Target, a YwqK family antitoxin from Flavobacteriaceae: MKLRILFLLSLAILFSCSTTKEIKENGTSLSQLNGITKEFYENGDLKVDWNYKNNQLNGISEEYHINGTYSKWNYENGQIIEGKSYFKSGKLLQEYTFKNGIRDGTAIRYYETGEKETIWEFENDILISGIAYYPTGEKWIDFKYKNGIPARISTEYYKSGKKKIEWNYKNGELSGESIEYFENGIVKKILNY

Starting minibinder, 91 residues: MRTLKLSKSLRKRVKEKLREMVAELFEAREEGEDAQADLTAHDYKTFMPVEITLVYDKDDTGNGGFYYDIAKGWYDEPELEELVKEAFEES

The two are predicted to dock like this:
């Protein structure tokens, strides 16, 4: 059985299209890209509208994914500064901010209803903290990280806002005692990992 | 961009769903139909998603093919690609 890869599994789409269009020393690539350069999947469907100014990505490039979602990538002088992805319906799916071409600041994912699903905070491409929400909008999990791995405690909540579980981690894995509560605050279980 | 390794529990969930998706695509192929199946799963530690799409699609010459797409930037892509390939091989 043959698996066909419909499109490029290029890691460069998100982070660096400028590396694919370099001016060559010997002058063989003297022309500069300006405006929209279109990239297609092997089946002929549009994959990306790349927006160039003098061989650098600049302004909004638009990517169309196989699952019907699509993304708008905002570049400034070859560096990504902002990204947004959308459900097929056109509703906002995800957004994130970049500094110096790397994730820095807030990233947000949404339920298709428009409610926030998860908020992540990054510093220099390192995950610092996050909050996950119930589909109805209440905080579900509040987690912290150290160097991109779960820190000692993450807290899960009932929709009422009362603590449900305090998850205890060591070296990124559940370890020691995690505590589950009844909604009235009485300890329900002590989980040993 | 820094990516994650799959946790043991997430890996198991992704494998099981991929088997279901591949079975769906094989059934569509037997019926002469195009098909697409989508997976979204997340790690409870980060809520960073695994997003995988599998497609069965015929080209203009009538030759059928299987395709996949894996969302980038979250998880180790070679690991996810291996799971997809295993799901097709086990079927």
């Amino acid at each position: 059985m043959k698996l066909r890869i419909l499109f490029l599994l290029s890691l460069a789409i998100l982070f660096s299209c400028s590396t694919t269009k370099e001016i060559k020393e010997n002058g063989t690539s003297l022309s500069q890209l300006n405006g929209i350069t279109k990239e297609f999947y092997e089946n002929g469907d549009l994959k990306v509208d790349w927006n160039y100014k003098n061989n650098q990505l600049n302004g909004i490039s638009e990517e169309y994914h196989i699952n019907g979602t699509y993304s708008k990538w905002n570049y400034e002088n070859g560096q990504i500064i902002e990204g947004k992805s959308y459900f097929k319906s056109g509703k906002l799916l995800q957004e994130y901010t970049f500094k110096n071409g790397i994730r820095d600041g807030t990233a947000i994912r949404y339920y298709e209803t428009g409610e926030k699903e998860t908020i992540w905070e990054f510093e220099n491409d390192i995950l610092i903290s996050g909050i996950a929400y119930y589909p109805t909008g209440e905080k579900w999990i509040d987690f912290k990280y150290k160097n991109g791995i779960p820190a000692r405690i993450s807290t899960e909540y009932y929709k009422s806002g009362k603590k449900k579980i305090e998850w205890n981690y060591k070296n990124g894995e559940l370890s020691g005692e995690s505590i589950e509560y009844f909604e009235n605050g009485i300890v329900k279980k002590i989980l040993n990992y | 961009m820094r990516t994650l390794k799959l946790s043991k529990s997430l890996r198991k969930r992704v494998k099981e769903k991929l088997r279901e998706m591949v079975a769906e695509l094989f059934e569509a192929r037997e019926e002469g139909e195009d098909a697409q199946a989508d997976l979204t799963a997340h790690d409870y530690k980060t809520f960073m998603p695994v997003e995988i799409t599998l497609v069965y699609d015929k080209d203009d010459t009538g030759n059928g093919g299987f395709y996949y797409d894996i969302a980038k930037g979250w998880y180790d892509e070679p690991e996810l690609e291996e799971l997809v390939k295993e799901a097709f091989e086990e079927s």

The site is a face of target strands and their connecting loops. Binder residues K45 to P49 lie across a largely aromatic stretch that includes target W120, F122, W140 and F143. Binder K45 and E51 form salt bridges with target E173 and R109, respectively, while the binder's third strand runs beside the target's N-terminal segment. All structures and outcomes here are computed predictions, untested by experiment. Each step mutates the baseline, meaning the best design so far.

Q: Does the E77Y variant show enhanced predicted affinity over the starting design?

A: No, predicted affinity is diminished. Binder E77, in the second helix, has no lasting contact with the target, yet with tyrosine there the binder cannot be placed reliably. No lost side-chain contact explains this, so the effect may be indirect. The starting design remains the baseline.

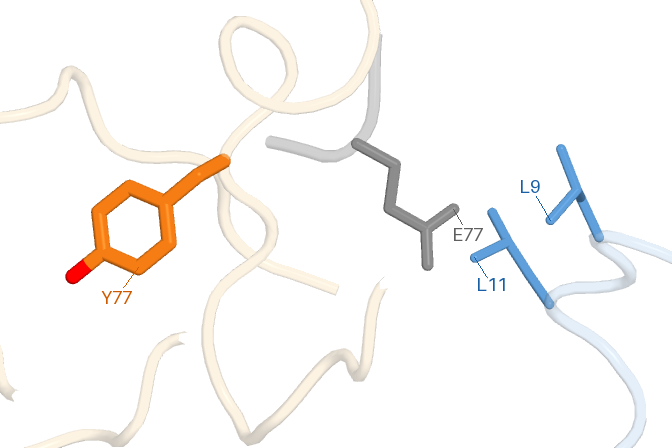
E77Y near target L9 and L11, with the old side chain gray, the new one orange and target residues blue. In every panel, a dashed line is a polar contact in that particular model; the discussion ignores those that don't recur across predictions.

Q: Does F66M favour binding or disfavour it?

A: Neither, the prediction suggests. Binder F66, in the third strand, rests against target M1 and shares a backbone hydrogen bond with target R4. Methionine holds neither contact, which suggests that they contribute little. The baseline keeps F66.

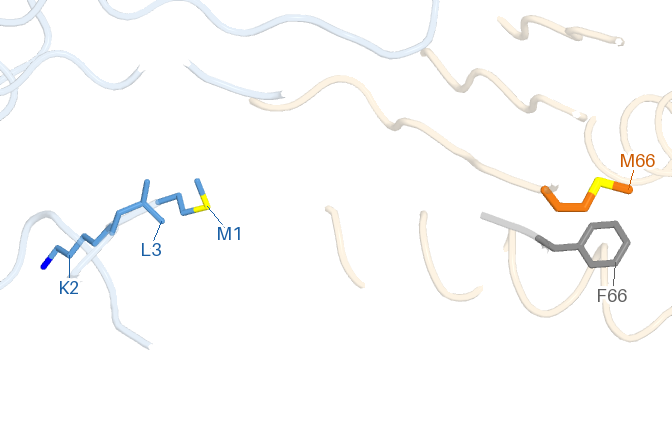
F66M with target M1, K2 and L3.

Q: Which binds the target more strongly, Y68I or the baseline?

A: Neither; they are predicted to be equivalent. Binder Y68, also in the third strand, lies against target I5. The isoleucine variant has no dependable placement, so its contacts cannot be compared. Y68 stays.

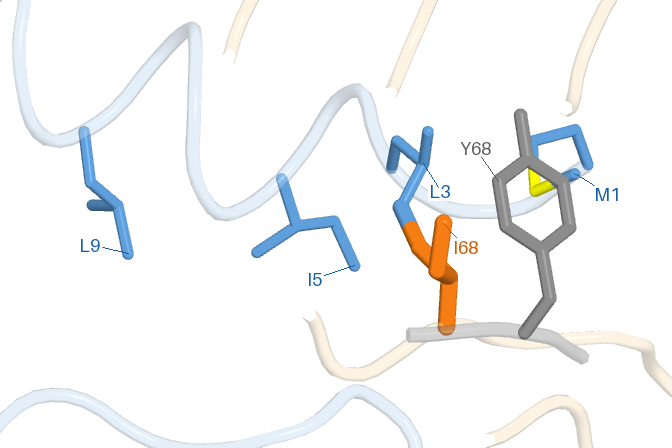
Y68I with target M1, L3, I5 and L9.

Q: Does P78E enhance binding to the target?

A: Yes, it greatly enhances predicted binding. Neither proline nor glutamate at this second-helix position keeps in contact with the target. Elsewhere, binder D69 gains packing and a hydrogen bond with target H65, binder R2 trades a backbone hydrogen bond to target D125 for a salt bridge, and binder M1 leaves target R103. Proline restricts the backbone and lacks an amide hydrogen, so replacing it may let the helix settle and the binder seat better. P78E joins the baseline.

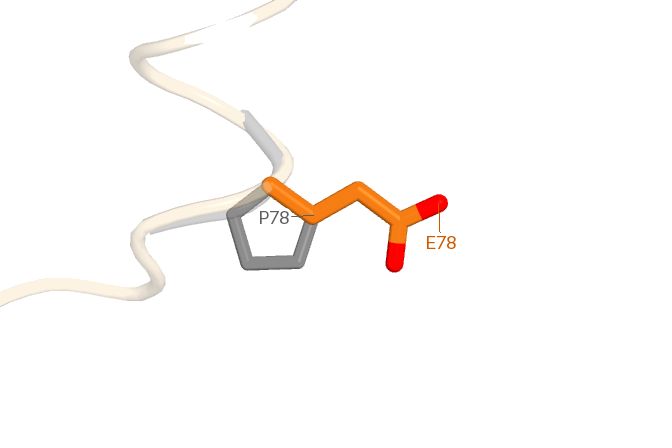
P78E, with no target residue near enough to be drawn.

Q: What is the impact of Y44F on binding strength?

A: Predicted binding strength decreases. Binder Y44, in a loop, only grazes target F143 and Y169, whereas phenylalanine packs against target I141. Binder M1 gains contacts too, but the salt bridge from binder R2 to target D125 and the hydrogen bond from binder D69 to target H65 disappear. These distant losses may outweigh the added packing. Y44 is retained.

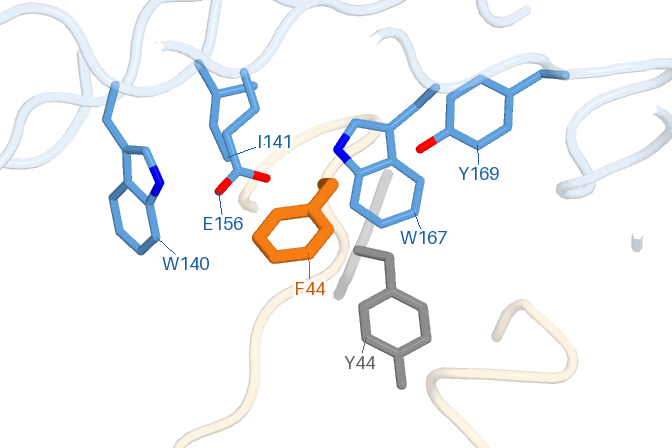
Y44F with target W140, I141 and Y169.

Q: Does the D69G variant show enhanced affinity over the baseline?

A: No, modelled affinity is diminished. In the baseline, third-strand D69 nestles against target Y41, H65 and I66, hydrogen bonding to Y41, H65 and the I66 backbone despite the nearby negative charge of target E63. Glycine merely brushes target F7, L8 and I66. The binder shifts, and its K45 loses the salt bridge to target E173. The aspartate therefore seems to help fix the binder's position, and it stays.

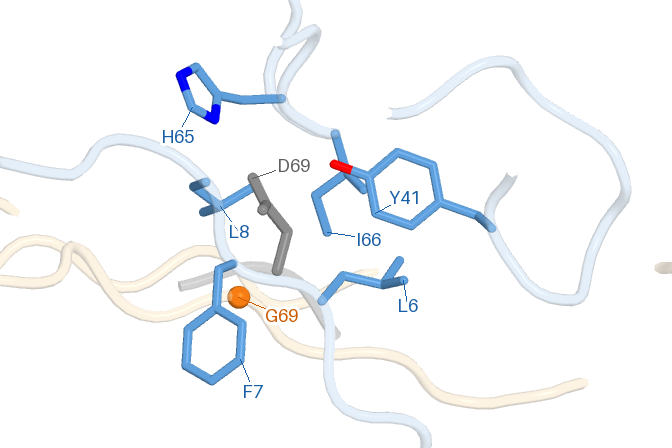
D69G with target F7, L8, Y41, H65 and I66.

Q: Does D69S favour binding or disfavour it?

A: It strongly disfavours predicted binding. Serine can form hydrogen bonds, but it is uncharged and shorter than aspartate, and may be unable to span target Y41 and H65. This remains an inference, since the variant settles into no reliable arrangement on the target. The baseline is unchanged.

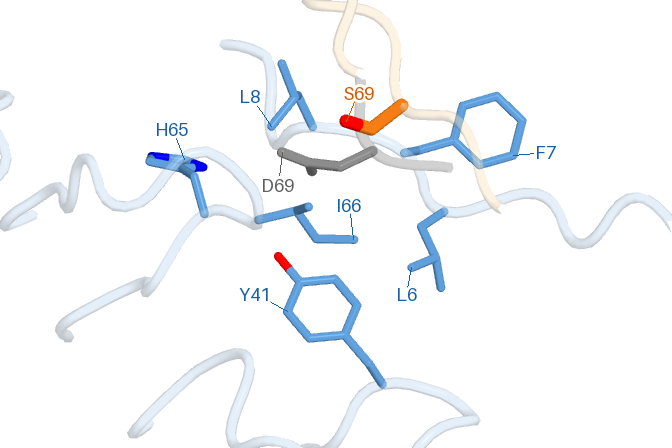
D69S with target Y41, H65 and I66.

Q: How does D59K rank against the baseline?

A: The baseline is predicted to bind more strongly. Neither residue at this loop position holds on to the target, but the charge reversal comes with a shift of the binder. Binder H42 gains a hydrogen bond to target E117, while binder R2 and K45 lose their salt bridges to target D125 and E173. Those losses may explain the cost, though the contacts do not show why the binder moves. D59 stays.

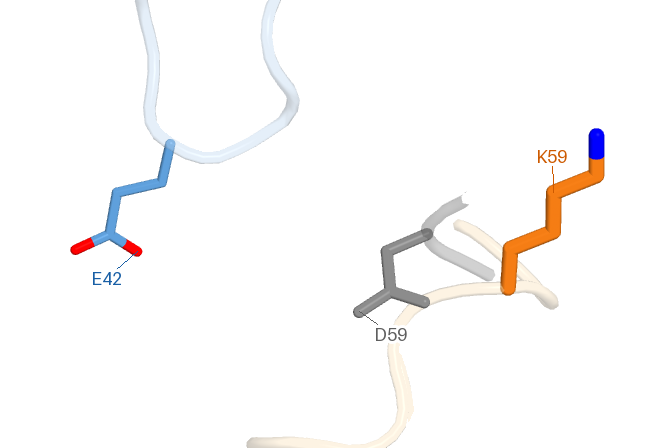
D59K with target E42.

Q: Does L4R enhance binding to the target?

A: Yes, it enhances computed binding. Binder L4, in the N-terminal loop, has no regular partner on the target. Arginine reaches the backbone of target D125 and hydrogen bonds to it, and binder W74 gains contact with target R103. A long, positive hydrogen-bond donor plausibly suits this acidic spot on a target loop. L4R is carried forward with P78E.

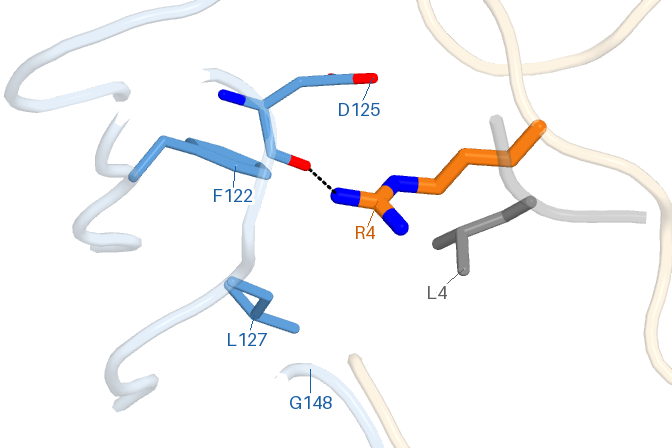
L4R with target F122, D125, L127 and G148.

Q: What does D69T do to binding strength?

A: Predicted binding strength falls sharply. Threonine preserves the packing against target H65 and I66 and the bond to the I66 backbone, but loses aspartate's hydrogen bonds to target Y41 and H65. Binder Y67 also loses its hydrogen bond to target N43. Occupying the site is apparently insufficient without the carboxylate. The mutation is dropped.

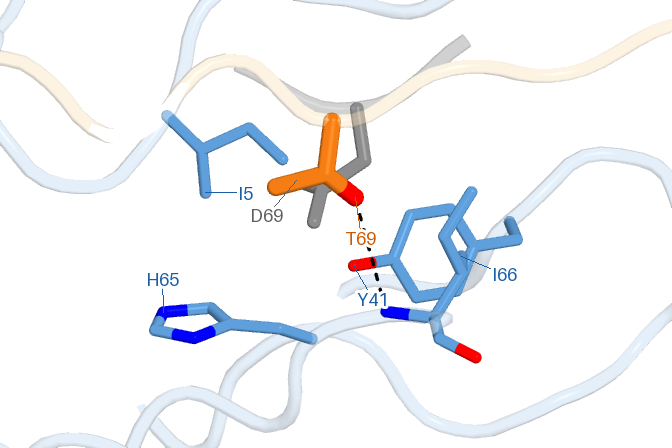
D69T with target I5, Y41, H65 and I66.

Q: Does the F66N variant show enhanced affinity over the baseline?

A: No, predicted affinity is comparable. In this baseline, binder F66 only skims target E42, and asparagine makes no persistent contact. With so little interface involved, exchanging an aromatic ring for a small amide seems to matter little. F66 stays.

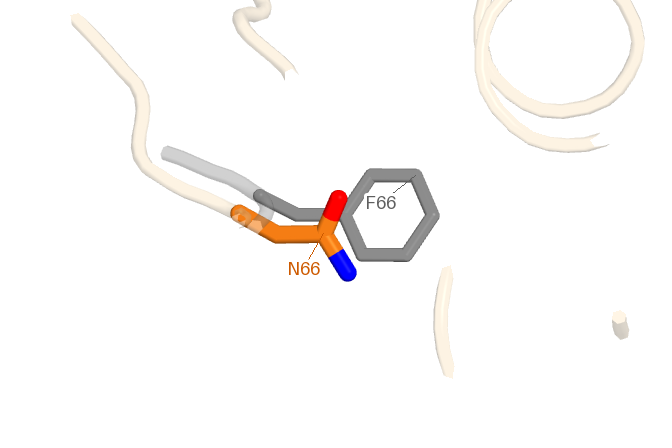
F66N, with no target residue close enough to show.

Q: Does D60L favour binding or disfavour it?

A: It favours predicted binding. Binder D60, in a loop, makes only glancing contact with target K2. Leucine packs against target E42 and N43, although binder T46 loses its packing with target Y145. Even polar residues offer carbon surfaces, and leucine may cover these without bringing a negative charge near target E42. The baseline becomes L4R+D60L+P78E.

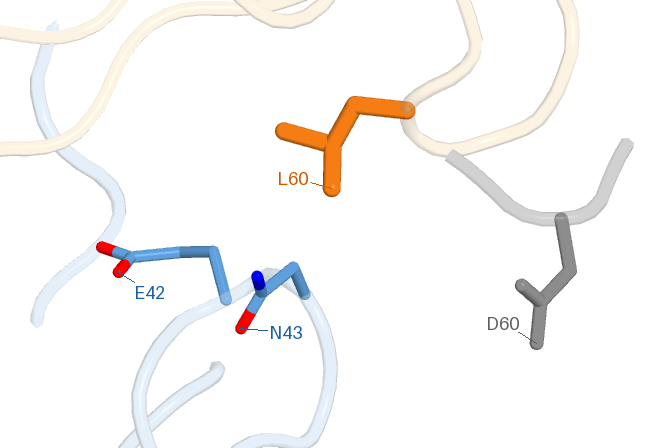
D60L with target E42 and N43.

Q: Which binds more strongly, P49Y or the baseline?

A: The baseline, by a wide predicted margin. Binder P49, in the second strand, fits against target R109 and W120. With tyrosine, the binder's position becomes uncertain. The large ring may not fit here, or proline's rigid backbone may be needed to shape this segment; this step cannot separate the two. P49 is kept.

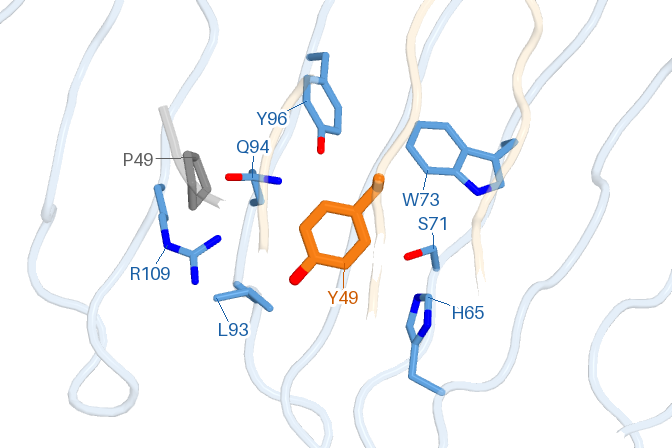
P49Y with target W73, Q94, Y96 and R109.

Q: Does Y68F enhance binding to the target?

A: No, predicted binding is essentially unaltered. Tyrosine and phenylalanine both make only light contact with target Y41 and I66, so the hydroxyl appears to add little at this edge of the interface. The baseline keeps Y68.

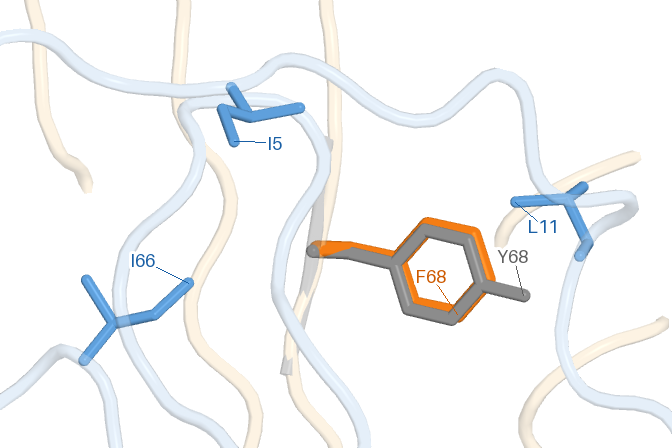
Y68F with target I5, L11 and I66.

Q: What is the impact of F47Q on binding strength?

A: Modelled binding strength is about the same. Binder F47, in the second strand, sits against target A132, W140, I141 and F143. Glutamine retains contact with W140 and F143, while binder H42 gains a hydrogen bond to target E117 and binder T46 regains packing with target Y145. These gains may offset the missing ring, so a well-packed residue need not be irreplaceable. F47 stays.

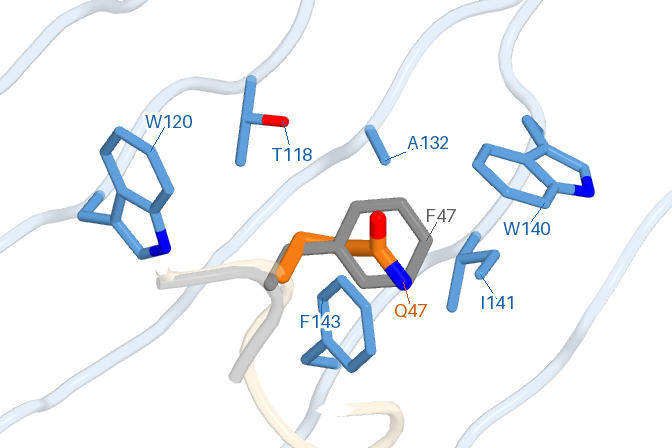
F47Q with target A132, W140, I141 and F143.

Q: Does the Y44A variant show enhanced affinity over the baseline?

A: No, computed affinity is comparable. Alanine gives up tyrosine's faint contact with target F143, and binder T46 again picks up packing with target Y145. Since ring and hydroxyl can both go here, the earlier cost of Y44F probably reflects rearranged contacts in that baseline more than a need for the hydroxyl. Y44 stays.

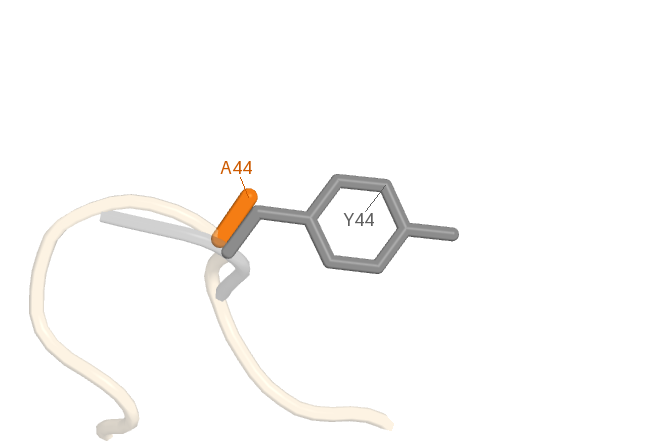
Y44A, with no target residue within drawing distance.

Q: Does F66V favour binding or disfavour it?

A: Neither, according to the prediction. Binder F66 now has no stable target contact, and valine makes none either. Binder L60 loses touch with target N43 at no evident cost. As with methionine and asparagine, the position appears tolerant, and the baseline is unchanged.

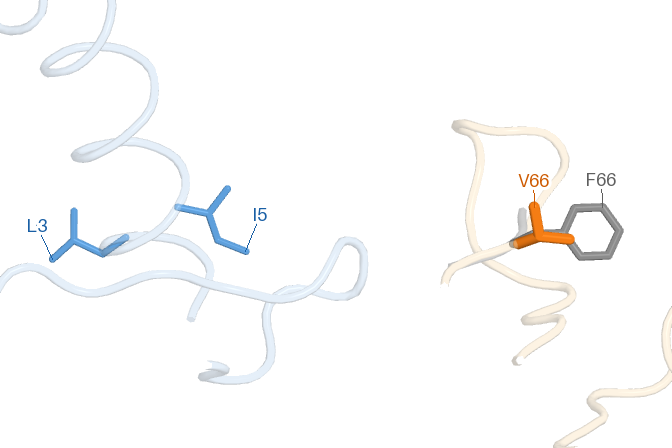
F66V with target L3 and I5.

Q: How does D69V rank against the baseline?

A: The baseline is predicted to bind far more strongly. Valine's branched, nonpolar side chain cannot reproduce aspartate's hydrogen bonds to target Y41 and H65, and the variant has no trustworthy placement. Together with glycine, serine and threonine, it points to a need for the carboxylate. D69 stays.

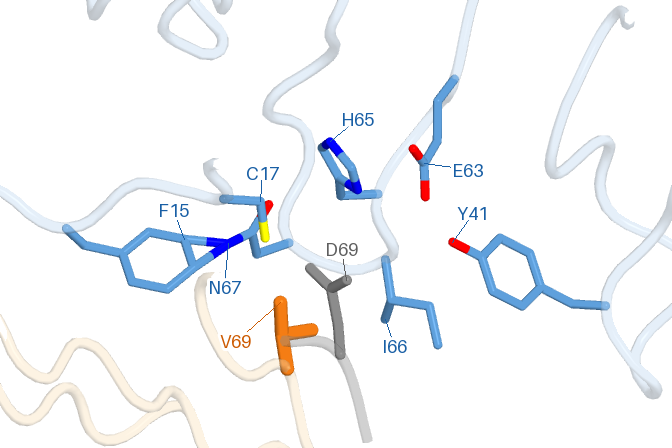
D69V with target Y41, E63, H65 and I66.

The best design overall is L4R+D60L+P78E, with a confidently modelled interface and far better predicted binding than the start: MRTRKLSKSLRKRVKEKLREMVAELFEAREEGEDAQADLTAHDYKTFMPVEITLVYDKDLTGNGGFYYDIAKGWYDEEELEELVKEAFEES

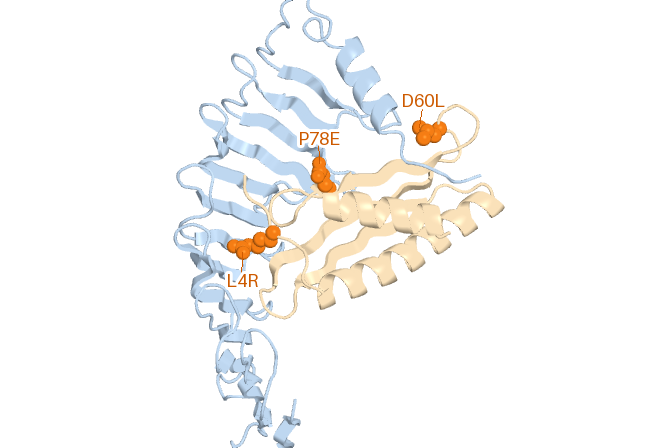
The final complex, with the target pale blue, the binder pale orange and the mutated side chains as orange spheres.

Against this target, the predictions favour aspartate at binder position 69, hydrogen bonded to target Y41 and H65, and compact proline at 49, against target R109 and W120. Around these, binder M48 and W74 cover target W120 and F122, binder Y67 meets the target loop from Y41 to N43, and binder K45, E51 and K72 pair with target E173, R109 and E63, respectively. No step tests those surrounding residues, so their roles rest on the modelled structure alone.

At the edges, the predictions favour arginine at binder position 4, reaching target D125, and leucine at 60, against target E42 and N43. Away from the interface, they strongly prefer glutamate to proline at 78. Binder positions 66 and 68 tolerate the replacements tried, 47 accepts glutamine and 44 accepts alanine. Above all, the predictions argue against small or branched neutral residues at 69 and bulky tyrosine at 49. They also disfavour Y44F, D59K and E77Y, so even a position with little or no target contact is not necessarily free to change.